The target is endoribonuclease YoeB from Pleurocapsales: MSRAVVFDRQFRDDLRWWFRKDKKISDRILNLVEATIADPFTGIGKPEHLKYFPGSRWSRRINQEHRLVYQVSDHKIVFLQCRYHY

The starting binder is a nanobody, numbered sequentially along its chain: QVQLQESGGGLVQAGGSLRLTCALSERTYGILTLGWFRQPPGKEREFVASLITRLGITHYTDSVKGRFTISRDNAENTLYLQMNSLKTEDTAVYYCAAAIVFPDTDEGEYDYWGQGTQVTVSS

Predicted starting complex, target first:
């Protein structure tokens, strides 16, 4: 039984921006999304738990400047953003 | 660019079935979501179903769950909506749509639209 998948508005805006700007990065993000759905805690992009944020928030590396950020619960994965890194 | 054309609409008795087909003229890079919307008489267009093609994830509005199935044929650039156990409230013009991202149920996030096909369910 797999988790439900939700794409937050910021994630959808970020992804639309990437499709207009850089096809290679867009493809990378889609690969990371697929990997996250298969196993949110291991795999490509060096998944990292972001301990300073509430809940089970995680990131994977898109490249040096950008991260895929998502939140994981027992029942769902919420993709939050795929642009920037702070 | 991408042109979408629906077919398969018509008149059907309640309890019956129809399969809608949406032919896409070509596959544009970045089309990630295919969907069906409908506009009942005198009402605004509303979400019916979507398929995130790369991920195989489907979503359905509550009123059609268990009765309607969205699917596609990758090789033929064709989207389907199998509609079973039809009810009079399913009467509407049905539209297929395509998006370059992962839209919510918001029709404003879909980039390409078909012309619509009428489905009429009689009691």
């Amino acid at each position: 039984m797999s988790r439900a998948v939700v794409f937050d508005r910021q994630f959808r805006d970020d992804l639309r921006w990437w499709f207009r700007k850089d096809k290679k990065i867009s493809d990378r993000i889609l690969n990371l999304v697929e990997a996250t759905i298969a196993d949110p805690f291991t795999g490509i992009g060096k998944p990292e738990h972001l301990k300073y944020f509430p809940g089970s928030r995680w990131s994977r590396r898109i490249n040096q400047e950008h991260r895929l950020v998502y939140q994981v619960s027992d029942h769902k994965i919420v993709f939050l953003q795929c642009r920037y890194h702070y | 660019q991408v042109q979408l054309q629906e077919s398969g609409g018509g008149l059907v008795q309640a309890g019956g079935s129809l399969r809608l087909t949406c032919a896409l003229s070509e596959r544009t890079y970045g089309i990630l979501t295919l969907g069906w919307f409908r506009q009942p008489p005198g009402k605004e267009r509303e979400f019916v179903a979507s398929l995130i093609t790369r991920l195989g994830i489907t979503h359905y509005t509550d009123s059609v769950k268990g009765r309607f199935t969205i699917s596609r044929d990758n090789a033929e650039n064709t989207l389907y909506l199998q509609m079973n156990s039809l009810k009079t409230e399913d009467t509407a013009v049905y539209y297929c749509a395509a998006a370059i991202v992962f839209p919510d149920t918001d029709e404003g996030e879909y980039d390409y639209w078909g012309q619509g096909t009428q489905v009429t369910v009689s009691s």

Every structure and effect described here is computed, not measured.

The first candidate makes three replacements in the binder's CDR3 loop: p.Val101Gly, p.Phe102Gly and p.Glu109Asp. Val101 rests on the target's Leu15 and Arg16, Phe102 fills a hydrophobic patch (Phe7, Phe11, Leu15, Leu30), and Glu109 forms salt bridges with Arg9 and Arg12. Put simply, this binder is predicted to stick less tightly than the start. The glycines only graze the target and Asp109 makes no salt bridge, so lost packing and charge pairing probably both count.

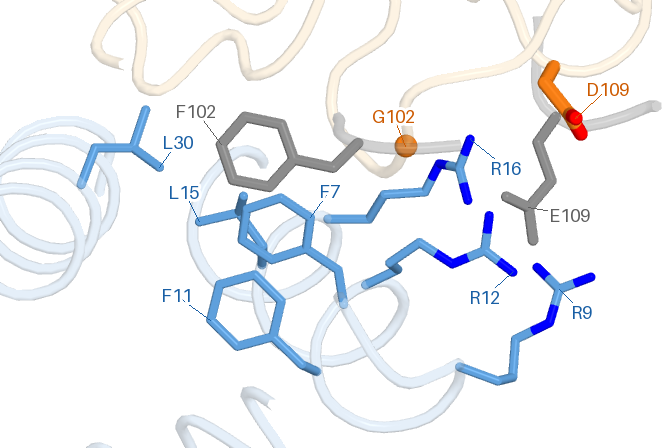
Replacements p.Phe102Gly and p.Glu109Asp near the target's Phe7, Arg12 and Leu15, with old side chains gray, new ones orange and target residues blue. Dashes in these pictures mark polar contacts in a single prediction; the text counts only contacts that most of the models share.

The next candidate combines p.Val101Gly with p.Asp104Glu and p.Glu109Gln, again giving up the valine's packing and the glutamate's salt bridges. Asp104 only brushes the target's Arg12. The modelled association is favored over the start, making this the running best. The longer Glu104 reaches the target's Phe7 and Arg12, Gln109 hydrogen-bonds to Arg12 and Asp13, and the binder's backbone gains hydrogen bonds at Ile100 and Pro103. Glycine may let the loop settle closer, though no replacement can take sole credit.

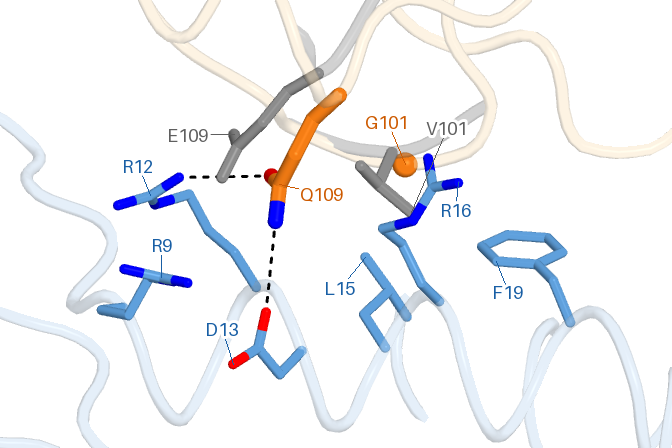
Replacements p.Glu109Gln and p.Val101Gly near the target's Arg12, Asp13 and Leu15.

Then come p.Tyr29Phe in CDR1, p.Leu55Ile in CDR2 and p.Pro103Phe in CDR3. Tyr29 packs against the target's Phe19 and Lys23, hydrogen-bonding to Asp27 and the Lys23 backbone. Leu55 touches the target's Glu34 and Ile37, and Pro103's backbone bonds to Arg12. The predicted effect is weaker binding. Phe29 and Ile55 still pack, but the hydrogen bonds from positions 29 and 103 vanish, along with others in CDR3, which may explain the decline.

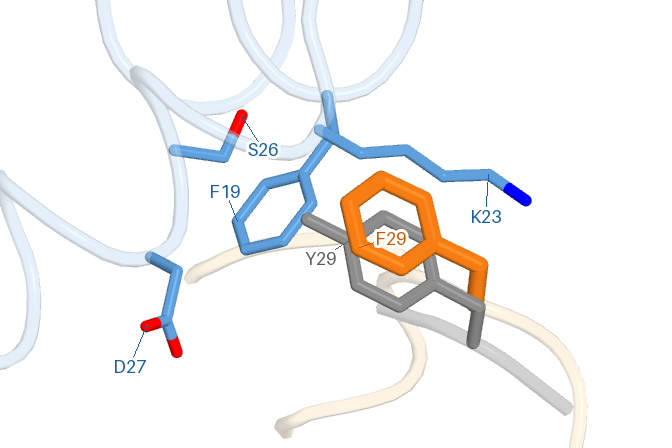
Replacement p.Tyr29Phe near the target's Phe19, Lys23 and Asp27.

Another candidate carries only p.Pro103Ala, at the proline whose backbone bonds to the target's Arg12. After this replacement, the binder is expected to gain affinity, and it becomes the running best. The contacts don't explain why: Ala103 has no lasting contact, and the binder's Glu104 and Gln109 lose hydrogen bonds. Removing proline's rigid ring may ease the loop's shape.

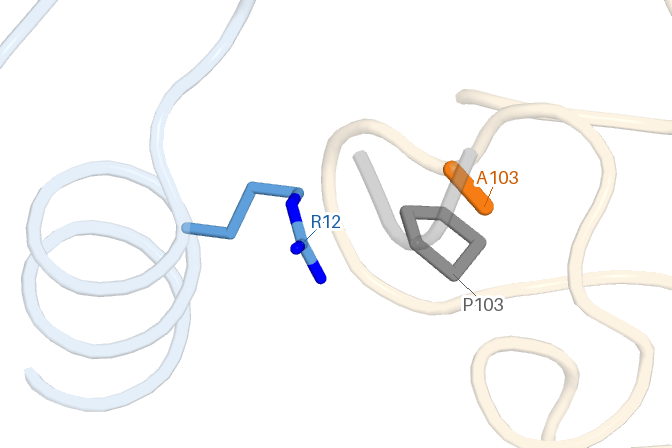
Replacement p.Pro103Ala near the target's Arg12.

Still in CDR3, p.Ile100Arg, p.Gly101Tyr and p.Phe102Leu come together. Ile100 lies against the target's Arg16 and Phe19, Gly101 skims Leu15 and Phe19, and Phe102 occupies the hydrophobic patch. This binder is predicted to underperform the running best by a wide margin. Tyr101 and Leu102 both pack, but Arg100 hardly makes contact and the binder's Tyr29 loses its hydrogen bonds. Extra bulk, plus a positive charge near the target's Arg16, may unsettle the fit.

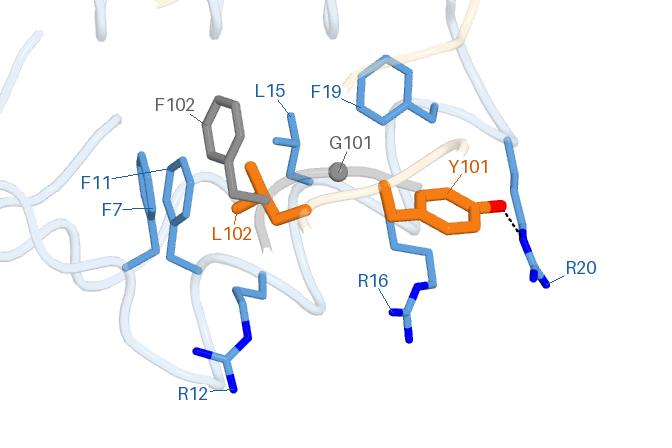
Replacements p.Phe102Leu and p.Gly101Tyr near the target's Phe7, Leu15, Arg16 and Phe19.

The following candidate spans all three loops with p.Tyr29Trp, p.Ile52Tyr and p.Ile100Glu. Tyr29 sits against the target's Phe19 and Lys23, Ile52 against Phe7, and Ile100 against Arg16 and Phe19. In the prediction, the combination appears to be neutral, so the running best stays. Trp29 packs more broadly without tyrosine's hydrogen bonds, Tyr52 still meets the target's Phe7, and Glu100 keeps only a backbone bond. New salt bridges from the binder's Arg54 and Glu104 may offset the losses.

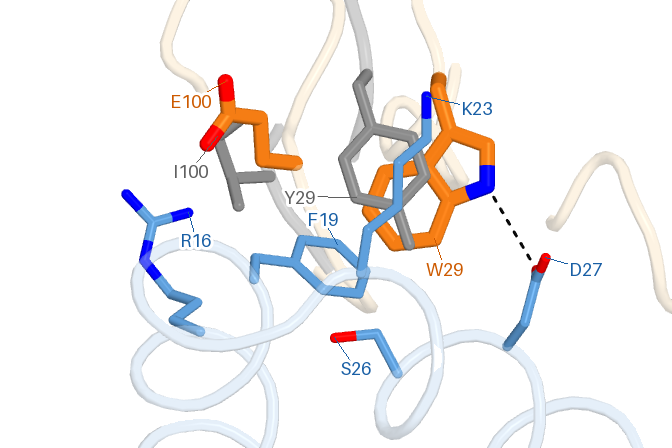
Replacements p.Tyr29Trp and p.Ile100Glu near the target's Arg16, Phe19 and Lys23.

Next is p.Gln109Tyr, where the glutamine now only grazes the target's Arg12. Put simply, the binder is expected to stick about as before, and the replacement is not kept. Tyr109 lies against the target's Arg9, Arg12 and Arg16 and hydrogen-bonds to Asp13. Aromatic rings often suit arginines, yet these added contacts bring no clear benefit.

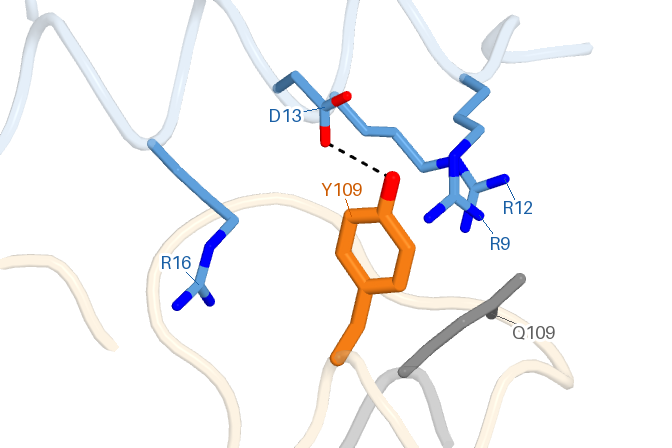
Replacement p.Gln109Tyr near the target's Arg9, Arg12, Asp13 and Arg16.

The next candidate carries p.Tyr29Asp, p.Gly30Arg and p.Ile57Ser. Tyr29 packs and hydrogen-bonds around the target's Lys23, Gly30 brushes Phe19, and Ile57 touches Val5. The predicted association is disfavored relative to the running best. Asp29 pairs with the target's Lys23 and Arg30 leans on Phe19, while Ser57 loses contact. These gains apparently don't repay the missing aromatic and aliphatic packing.

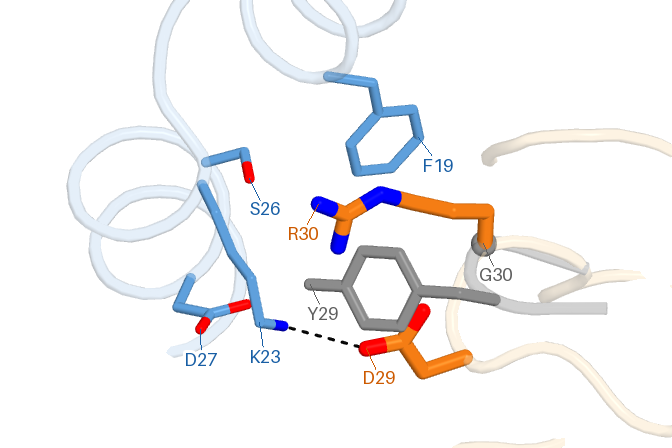
Replacements p.Tyr29Asp and p.Gly30Arg near the target's Phe19 and Lys23, with the old binder laid onto the new pose.

Now p.Leu55Ala, p.Phe102Gly and p.Gln109Asp are combined. Leu55 touches the target's Glu34 and Ile37, Phe102 fills the hydrophobic patch, and Gln109 skims Arg12. The computed effect is stronger binding, giving a new running best. The binder shifts its pose. Asp109 forms a salt bridge with the target's Arg12, Ala55 still touches Ile37, and Gly102 leaves the patch to the binder's Leu32. The binder's Tyr29 lets go of the target's Phe19 and Lys23, which its Val2 and Glu26 take up.

Gly101, Gly102 and Asp109 also appeared together in the first candidate, so their value evidently depends on the surrounding residues. Here, smaller side chains may allow a different seating.

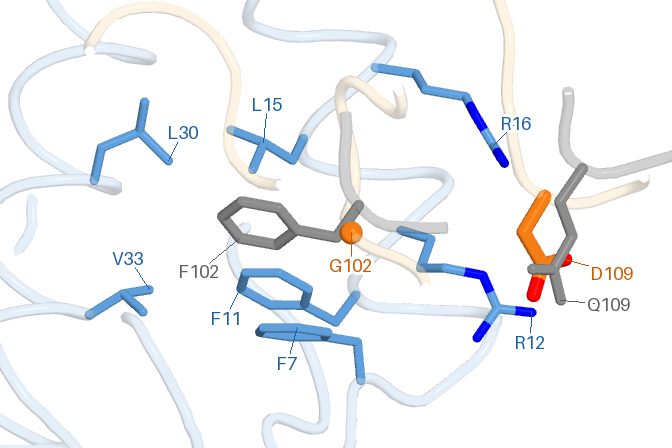
Replacements p.Phe102Gly and p.Gln109Asp near the target's Phe7, Arg12 and Leu15.

From there, a candidate makes p.Tyr29Arg, p.Asp111Pro and p.Tyr112Arg. Tyr29 now just brushes the target's Leu30, Asp111 forms a salt bridge with Arg16, and Tyr112 has no lasting contact. After these replacements, the binder shows a large predicted loss in affinity. No reliable pose emerges, so new contacts are unknown. Removing an acid and adding arginines plausibly suits the target's arginine-rich helix poorly.

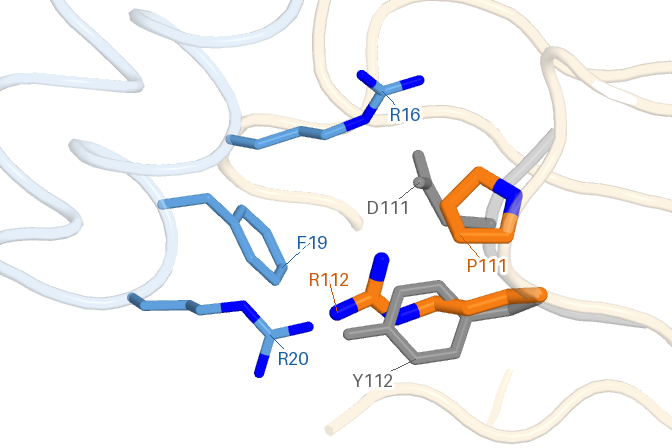
Replacements p.Asp111Pro and p.Tyr112Arg near the target's Arg16 and Phe19, with the variant laid onto the earlier design's pose.

Then p.Ile52Leu joins two reversions, p.Gly102Phe and p.Ala103Pro. Ile52 packs against the target's strand residues Val5 and Phe7, while Gly102 and Ala103 only graze Phe7. This binder is predicted to fall far short of the running best. Phe102 refills the patch and Leu52 loses the target's Val5. The pose shifts, restoring the old contacts of the binder's Tyr29 at the expense of those from Val2 and Glu26. A well-packed phenylalanine may thus hold the binder in a less favorable arrangement, though the other replacements could contribute.

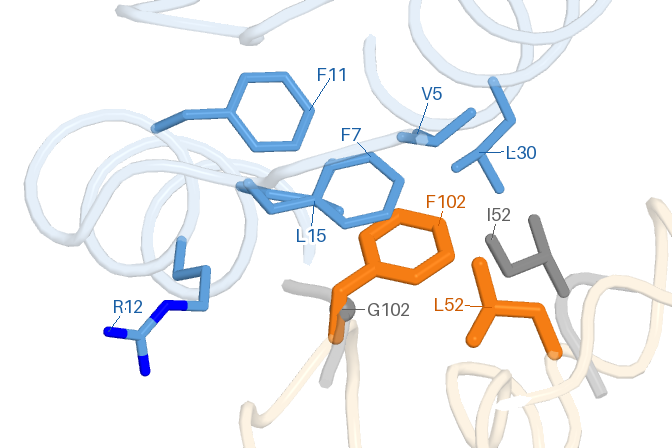
Replacements p.Gly102Phe and p.Ile52Leu near the target's Val5, Phe7, Phe11 and Leu15.

The single replacement p.Tyr29Leu changes a residue in only faint contact with the target's Leu30. In the model, it appears to compromise binding. Leu29 makes similarly faint contact, but the binder's Glu26 loses its salt bridge with the target's Lys23. Tyrosine may help by shaping CDR1.

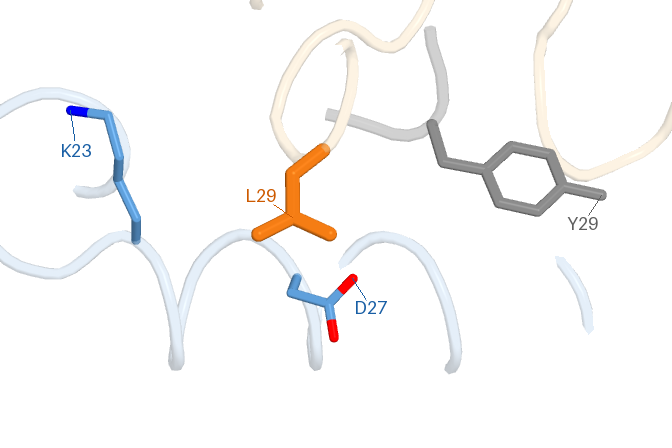
Replacement p.Tyr29Leu near the target's Lys23 and Asp27, with the old binder laid onto the new pose.

Nearby, p.Arg27Gly replaces the binder arginine that pairs with the target's Asp27. Put simply, this binder is predicted to stick less tightly. Gly27 makes no lasting contact and the binder's Ile52 slips off the target's Val5. Its Tyr29 and Ile100 gain packing, but apparently too little to make up for the salt bridge.

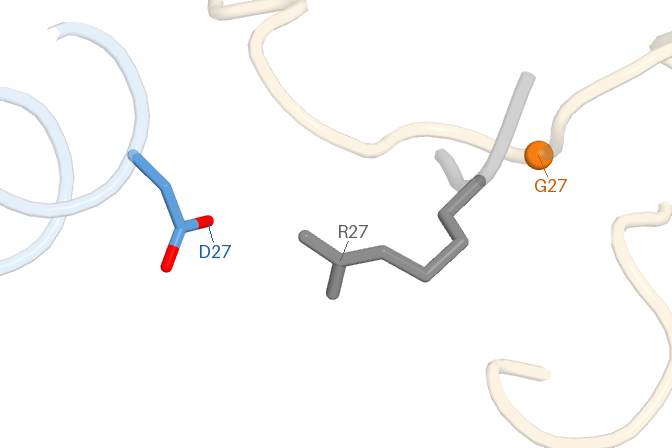
Replacement p.Arg27Gly near the target's Asp27.

Back in CDR3, a candidate carries p.Ala99Asp, p.Asp109Ser and p.Asp111Thr. Ala99 has no lasting contact, while Asp109 and Asp111 pair with the target's Arg12 and Arg16, respectively. The modelled association is strongly disfavored relative to the running best, and no pose can be trusted. Serine and threonine cannot form those salt bridges, and an acid at position 99 apparently offers no substitute.

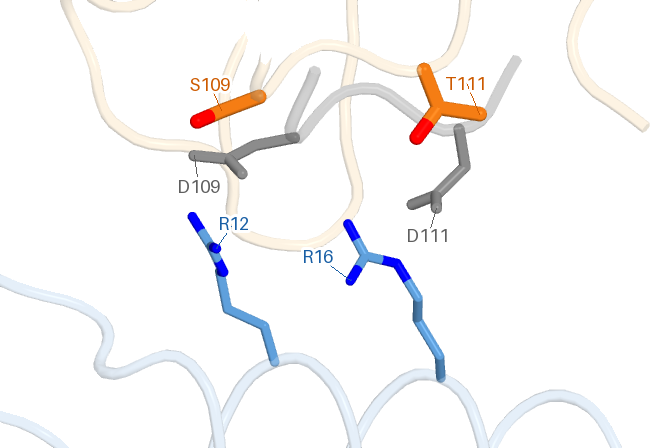
Replacements p.Asp109Ser and p.Asp111Thr near the target's Arg12 and Arg16.

Another combines p.Gly101Val, p.Asp109Leu and p.Asp111Thr. Gly101 lies lightly against the target's Phe7, Phe11, Arg12, Leu15 and Arg16, and the aspartates hold the two arginines. The predicted effect is much weaker binding, without a dependable pose. Both charge pairs are again removed, and valine may crowd a spot where glycine sits close.

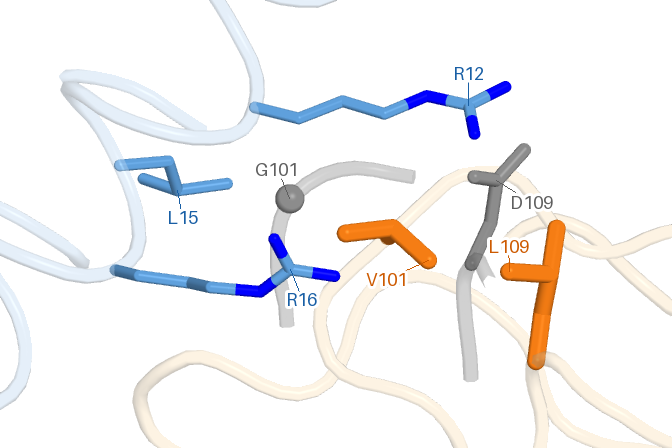
Replacements p.Gly101Val and p.Asp109Leu near the target's Arg12, Leu15 and Arg16.

The next candidate makes p.Thr33Glu, p.Gly101Val and p.Asp111Thr. Thr33, in CDR1, brushes the target's Phe7, Gly101 skims the helix, and Asp111 pairs with Arg16. Afterwards, the binder is expected to show a large loss in affinity, and its placement is uncertain. Keeping Asp109 is therefore not enough. The lost salt bridge, the valine's bulk or a charge beside the target's Phe7 could each be responsible.

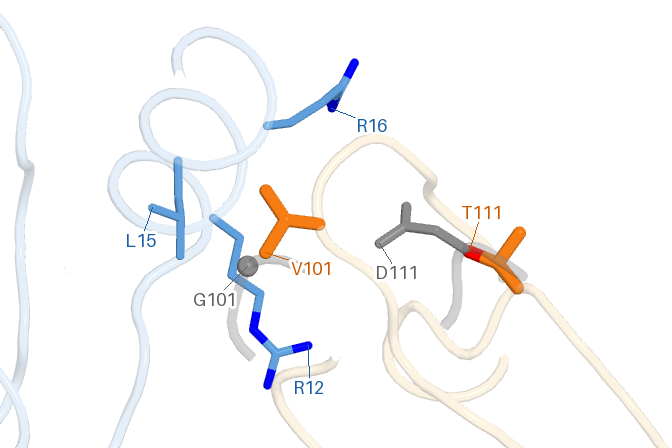
Replacements p.Gly101Val and p.Asp111Thr near the target's Arg12, Leu15 and Arg16.

Replacement p.Gly102Glu alters a glycine that lightly touches the target's Phe7 and Arg12. This binder is predicted to underperform the running best badly, with no credible pose. Glutamate would probably push bulk and charge toward a hydrophobic surface, and it also removes glycine's backbone freedom.

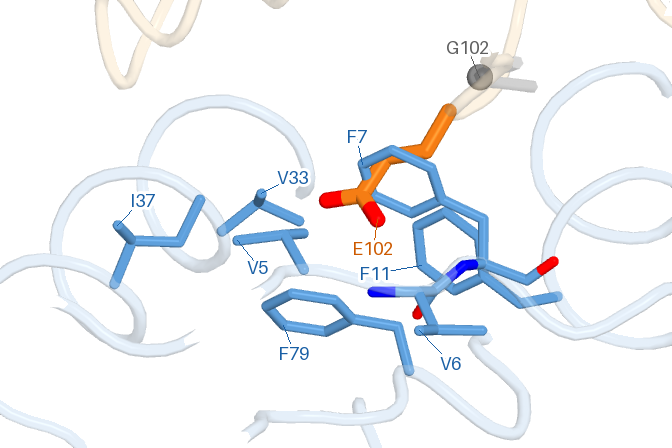
Replacement p.Gly102Glu near the target's Val5, Phe7 and Phe11, with the variant laid onto the earlier design's pose.

The best design overall carries p.Leu55Ala, p.Val101Gly, p.Phe102Gly, p.Pro103Ala, p.Asp104Glu and p.Glu109Asp. It has a confidently modelled interface and is predicted to bind far better than the start.

Its sequence is: QVQLQESGGGLVQAGGSLRLTCALSERTYGILTLGWFRQPPGKEREFVASLITRAGITHYTDSVKGRFTISRDNAENTLYLQMNSLKTEDTAVYYCAAAIGGAETDEGDYDYWGQGTQVTVSS

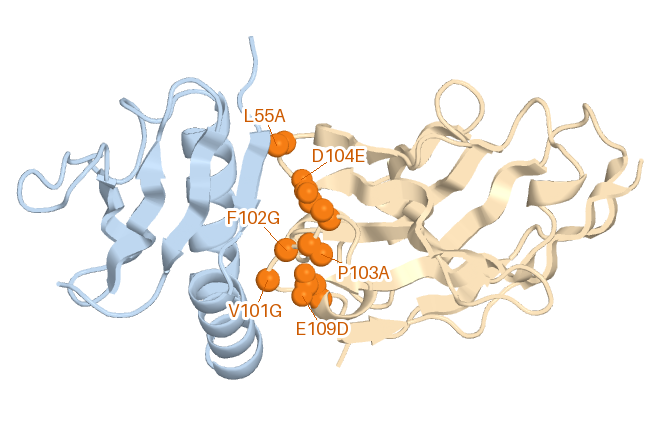
The final complex, with the target pale blue, the binder pale orange and side chains that differ from the start as orange spheres.

For this target, the predictions favor hydrophobic packing flanked by matched charges. The binder's Leu32 covers the target's Phe7, Phe11, Leu15 and Leu30, and its Ile52 covers Val5 and Phe7. Its Val2 and Ile100 meet the target's Phe19, and its Ala55 meets Ile37. Acids at binder positions 26, 109 and 111 answer the target's Lys23, Arg12 and Arg16, while arginines at 27 and 54 answer its Asp27. Among these salt bridges, only that of the binder's Arg27 is removed directly by a lone replacement.

The predictions also favor a small-residue Gly-Gly-Ala stretch at binder positions 101 to 103, and tyrosine at 29 despite its slight contact. In this pose, they argue against adding bulk or charge to that stretch, removing the CDR3 aspartates, or choosing a side chain simply because it touches more of the target.